Engineer: The surface this nanobody covers combines a strand with a helical face, where hydrophobic side chains lie among glutamates. It belongs to an archaeal HicB-like antitoxin domain protein.

Target: MELQLTAVLRKEDVGGYSSVCPELEVASQGETVDEAIENLKEATELYLEGAKELGVLNEKLSEAGIEIKEGCVRKSPVLTTPIHAVMPA

Starting binder: QVQLQESGGGLVQAGGSLRLSCAASGSSISNFLVDWDRQAPGKQRELVATITGGSATLYADSVKGRFTISRDNAKNTVYLQMNSLKPEDTAVYYCNAKLKRASTGRQDYWGQGTQVTVSS

Computed backbone of the complex, before any changes:
Amino acid sequence: MELQLTAVLRKEDVGGYSSVCPELEVASQGETVDEAIENLKEATELYLEGAKELGVLNEKLSEAGIEIKEGCVRKSPVLTTPIHAVMPA
Amino acid sequence: QVQLQESGGGLVQAGGSLRLSCAASGSSISNFLVDWDRQAPGKQRELVATITGGSATLYADSVKGRFTISRDNAKNTVYLQMNSLKPEDTAVYYCNAKLKRASTGRQDYWGQGTQVTVSS
């Protein structure tokens, strides 16, 4: 079963990229975009493994707004959209 | 290669506090998921707490509210603050640093452990 989550990346001034999964608050980094995404995926998988081992997986998913129903994955609550903001004068 | 060294264990009376340290050398563990596990005599090793590269943490129900895991990446060190200790917390505590990569598989490093003994 796969869980669809969000990766948000930022290019860092010192080089490389930071990445975060806002649903679970797991973070990682990499030298390239692809590396930062892969590292985040792997960190997230380790986090979910730990949550299952501790018996808190459903609790953590529920806190993130994610419900699993009979093997089906519900949609992530995270939505992204650009916004327009006016710079101060 | 990463080497992990736990410290901060010892003998403490029930209700007391200890702070464990897991100092890493060889490479940075800032991207690693780091666990504290414990193993009491005759029992299986159990996961106690987890910290990721972000703010996400996990705790076993038996330690929630009493133990706090934290990370200082500048010192390449992970801590476990243990408050309100109970005799059932007596165990050898191990830190474990994990990194999983699809291309190269799983990296998994363990320290040698530090003894925590909580007397009545």

Analyst: Every structure and binding effect here is inferred by computation, not observed. Numbering is sequential along each chain, with no antibody scheme. Each round is compared with the template, the best design so far.

Engineer: The first round pairs A56F and R101L. In CDR2, A56 shares a backbone hydrogen bond with target E25 and touches V26 and Y47. In CDR3, R101 salt-bridges target E35 and touches E42. Could these substitutions boost affinity?

Analyst: No, predicted binding falls sharply. No reliable pose emerges, so neither substitution can be singled out.

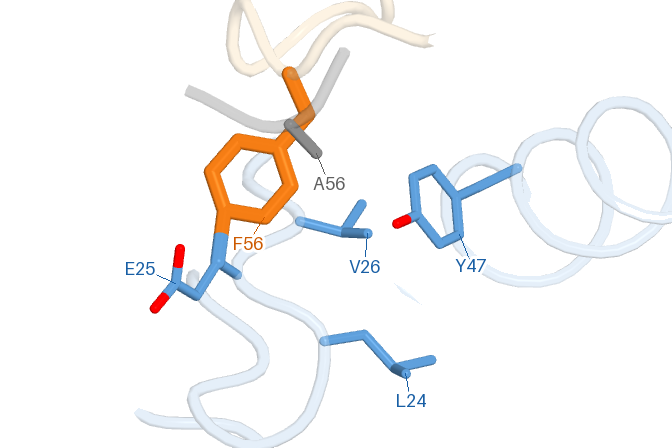
A56F beside target E25, V26 and Y47, with the old side chain gray, the new one orange and target residues blue. These views use one predicted model apiece and draw its polar contacts as dashes; the description keeps to bonds found in a majority of the models.

Engineer: CDR3's K100 lies against target E42 and L46 and salt-bridges E45. Is K100R an improvement?

Analyst: No, predicted binding is neither better nor worse. Arginine keeps the packing and bridges to target E49 instead, apparently an even trade.

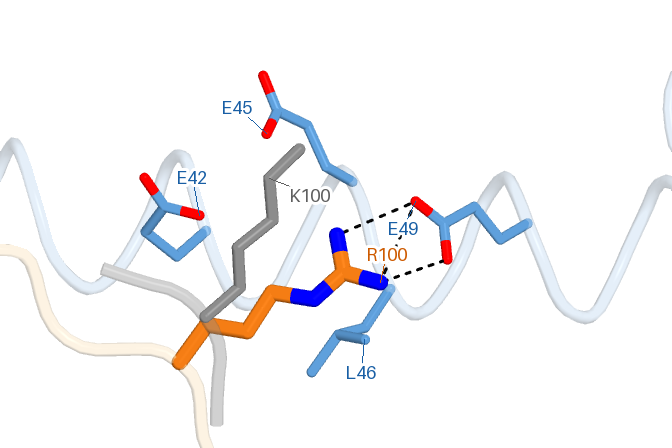
K100R beside target E42, E45, L46 and E49.

Engineer: Could A56P with L99I give a tighter hold? A56 bonds to target E25, while CDR3's L99 only grazes target L46.

Analyst: No, the modelled hold is looser. Isoleucine still just grazes, and proline keeps the packing but loses the backbone bond. Proline's lack of an amide hydrogen may matter, though this round cannot separate the two.

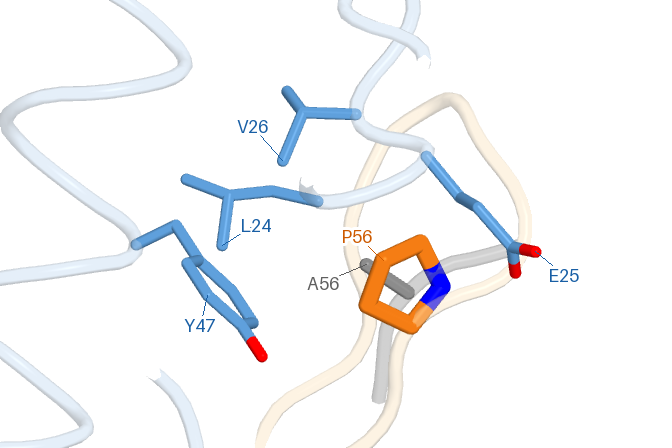
A56P beside target E25, V26 and Y47.

Engineer: CDR1's N31 touches target Q29, and CDR3's R106 salt-bridges target E49. Is N31R with R106L stronger or weaker than the template?

Analyst: Neither, it is predicted to be about on par. R31 still meets target Q29, while L106 loses the bridge and merely brushes target L46. That bridge may be dispensable.

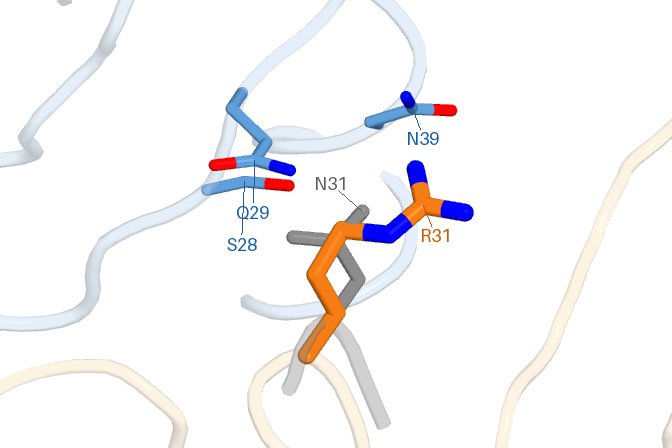
N31R beside target S28, Q29 and N39.

Engineer: Would N31E, at that same contact with target Q29, hurt the grip?

Analyst: No, it is predicted to improve it, and E31 joins the template. Glutamate keeps the contact and accepts a hydrogen bond from target S28, plausibly the source of the gain. Elsewhere, binder R101 settles against target N39, though binder S55 and A56 lose their bonds to target E25, and binder D61 nears the like-charged target E59.

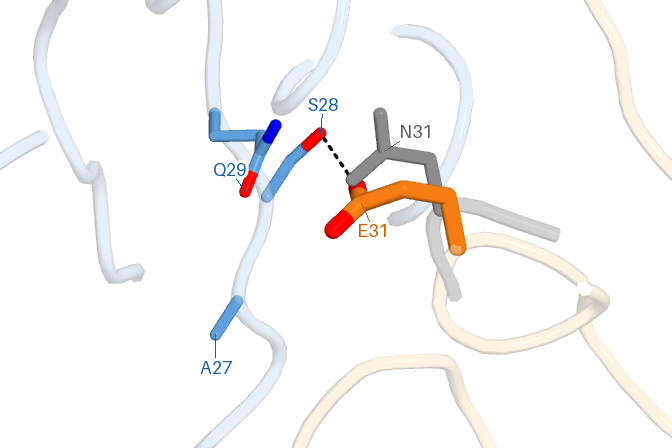
N31E beside target A27, S28 and Q29.

Engineer: CDR2's L58 nestles among target Y47, G50, A51 and K60, while binder L99 skims target L46. Frankly, is L58T with L99F bad news?

Analyst: Yes, predicted binding suffers badly, with no dependable pose. Small, polar threonine may cover that patch poorly, but the phenylalanine could also be responsible.

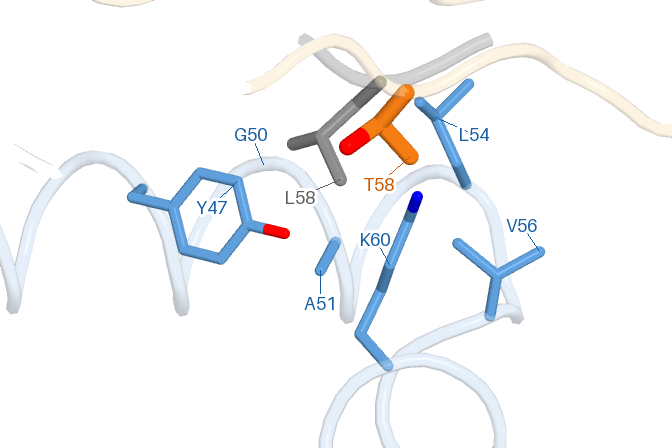
L58T beside target Y47, G50, A51 and K60.

Engineer: Could T52W with L99F boost binding? CDR2's T52 rests on target Y47, and binder L99 hardly reaches target L46.

Analyst: No, a large drop is predicted, again without a credible pose. Tryptophan may crowd the interface, but L99F appears in both collapses, so the cause stays open.

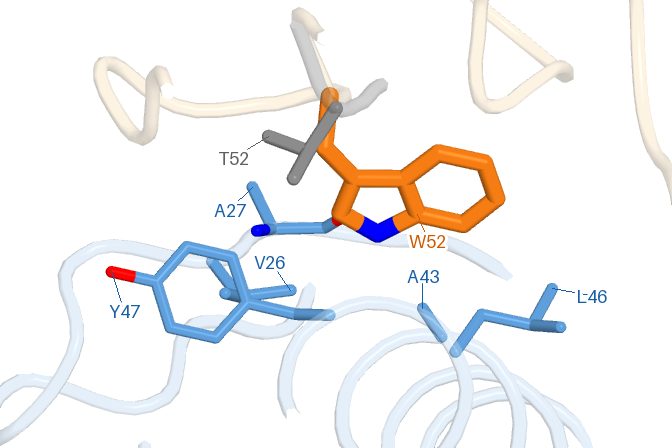
T52W beside target V26, A27 and Y47.

Engineer: Is T52A with G53P an improvement? T52 touches target Y47, and its neighbour G53 scarcely meets target A27.

Analyst: Yes, a predicted improvement, and both enter the template. A52 rests on target V26, and P53 forms a backbone hydrogen bond with target A27. Binder S55 regains its bonds to target E25, and binder L33 meets target Y47. A smaller side chain and a stiffer loop may together seat CDR2 along the strand.

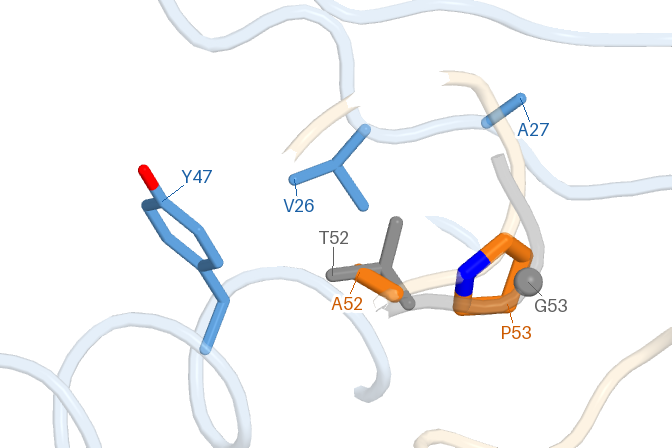
T52A and G53P beside target V26, A27 and Y47.

Engineer: Could L58Y with R106I tighten the hold? L58 covers the patch around target Y47, and binder R106 pairs with target E49.

Analyst: No, a looser hold is expected. Tyrosine reaches target L54 and V56 and bonds to the backbone of Y47 and A51, while binder I106 has no stable partner and framework L47 leaves target E53. The added contacts don't explain the decline, and either substitution could cause it.

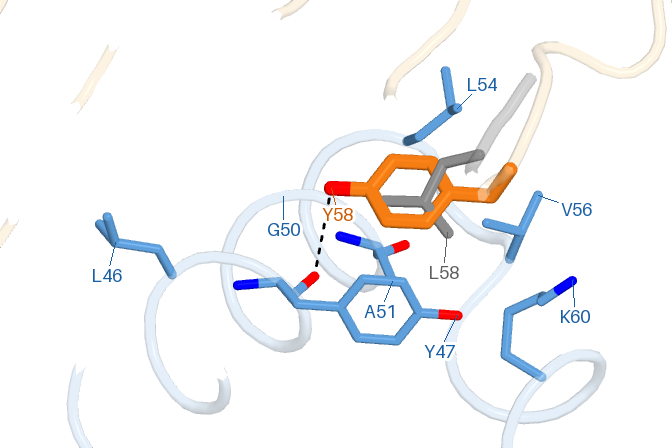
L58Y beside target Y47, A51, L54 and V56.

Engineer: Binder L99 only brushes target L46. Is L99V stronger or weaker?

Analyst: Neither, by prediction. Valine makes the same marginal contact, which suggests this side chain contributes little directly.

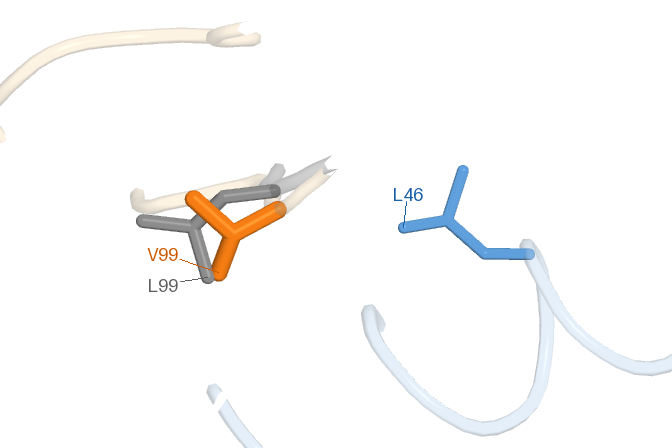
L99V beside target L46.

Engineer: Would L33I with P53N hurt the grip? CDR1's L33 lies on target L46 and Y47, and binder P53 bonds to target A27.

Analyst: Yes, the modelled grip weakens. Both positions keep those contacts, and I33 adds target A43, but binder E31 loses target S28 and Q29, and binder A102 loses its bond to target E42. Altered branching or lost rigidity may shift the loops.

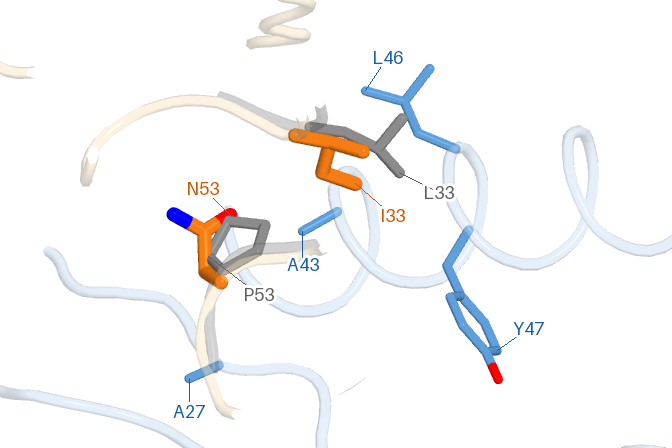
L33I and P53N beside target A27, A43, L46 and Y47.

Engineer: Is A56P alone bad news on this template? A56 bonds to the backbone of target E25 and touches V26 and Y47.

Analyst: No, the prediction is neutral. Proline lies against all three, though it and binder S55 lose their bonds to target E25. Packing may compensate, and the earlier decline could reflect L99I or the older template.

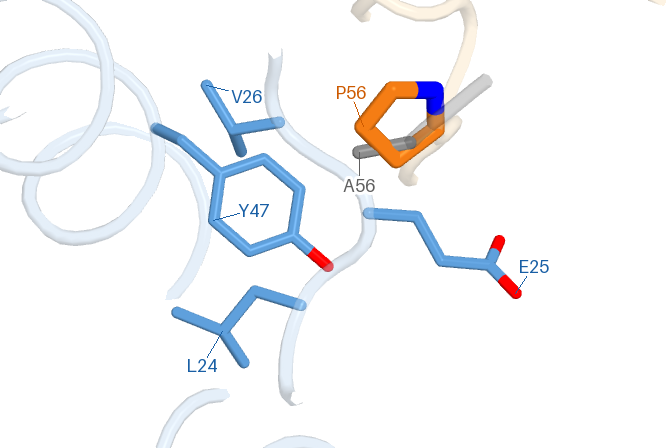
A56P beside target L24, E25, V26 and Y47.

Engineer: Could R106L alone, replacing the partner of target E49, boost affinity?

Analyst: No, computed binding stays level. Leucine only skims target L46, while binder K100 moves its bridge from target E45 to E42. Again R106's bridge looks optional.

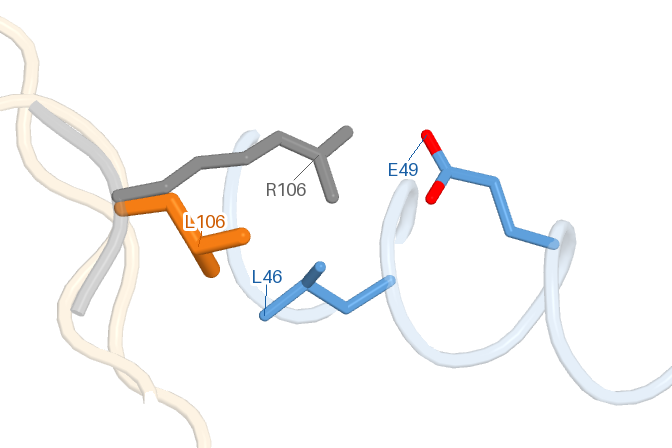
R106L beside target L46 and E49.

Engineer: CDR2's S55 hydrogen-bonds to target E25, and binder K100 salt-bridges target E45. Is S55D with K100L an improvement?

Analyst: No, a predicted regression. D55 loses its bonds, and L100 keeps its packing on target E42 and L46 but cannot bridge. Both make the binder more negative, which probably suits this acidic surface poorly.

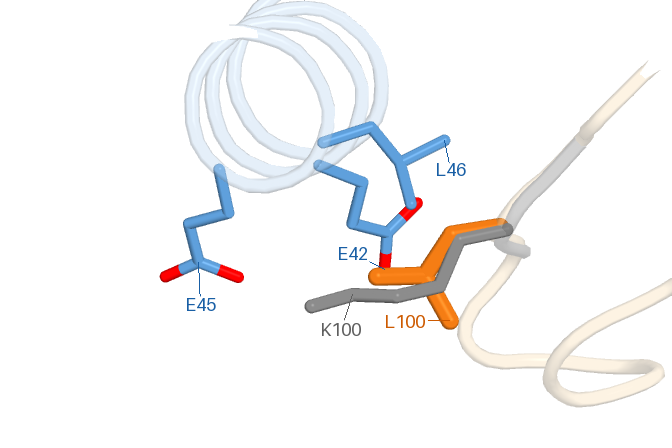
K100L beside target E42, E45 and L46.

Engineer: CDR2's G54 has only glancing contact with target E25 and A27. Could G54I give a tighter hold?

Analyst: No, the predicted hold is far looser. Isoleucine meets target A27, but binder A52 leaves target V26 and binder S55 loses its bonds to target E25. A side chain branching near the backbone may distort the loop.

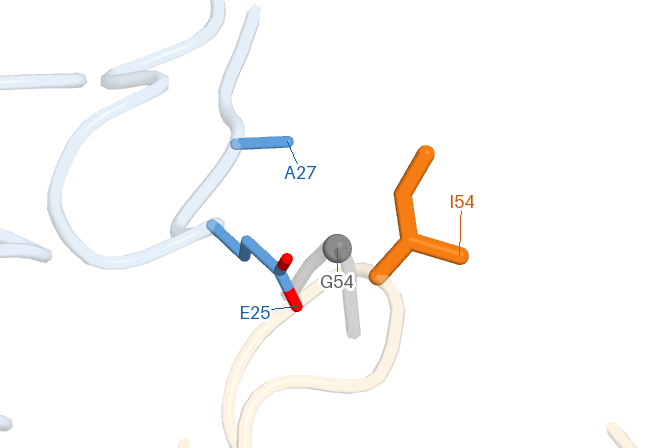
G54I beside target E25 and A27.

Engineer: Is G54Y, replacing that same lightly touching glycine, stronger or weaker than the template?

Analyst: Weaker in the prediction, though less so than isoleucine. Tyrosine lies against target V20, E25 and A27, while binder R101 loses its bond to target N39. Both replacements add packing yet lose ground, so the loop may need glycine's backbone freedom.

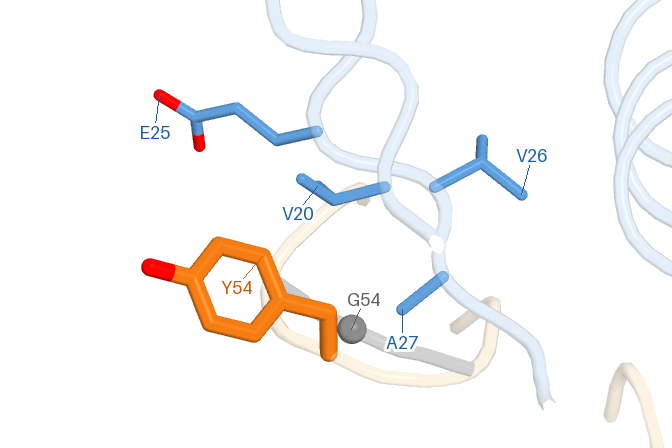
G54Y beside target V20, E25 and A27.

Engineer: Which design is best overall?

Analyst: The one carrying N31E, T52A and G53P. It is predicted to bind far better than the start, with a confidently modelled interface.

Final binder: QVQLQESGGGLVQAGGSLRLSCAASGSSISEFLVDWDRQAPGKQRELVATIAPGSATLYADSVKGRFTISRDNAKNTVYLQMNSLKPEDTAVYYCNAKLKRASTGRQDYWGQGTQVTVSS

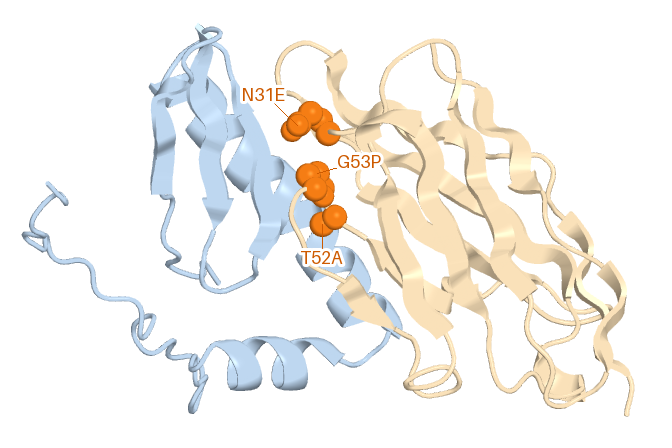
The whole final complex, target pale blue and binder pale orange, with the side chains changed by N31E, T52A and G53P as orange spheres.

Engineer: What does this target want from a binder?

Analyst: Along the target strand from E25 to Q29, the predictions favor hydrogen bonds and a close fit: glutamate at binder position 31, alanine and proline together at 52 and 53, glycine at 54, and compact S55 and A56. On the helical face, they favor keeping the binder's leucines, L33 and L58 around target Y47 and framework L47 against target L54. Basic side chains complement the surrounding glutamates, with lysine or arginine at binder position 100 and framework K64 facing target E59.

Binder position 99 tolerates valine, and 106 tolerates leucine. The clearest thing to avoid is bulk at 54. Aromatics at 52, 56, 58 or 99, threonine at 58, and a more negative charge at 55 and 100 are also disfavored, though that evidence comes only from paired substitutions.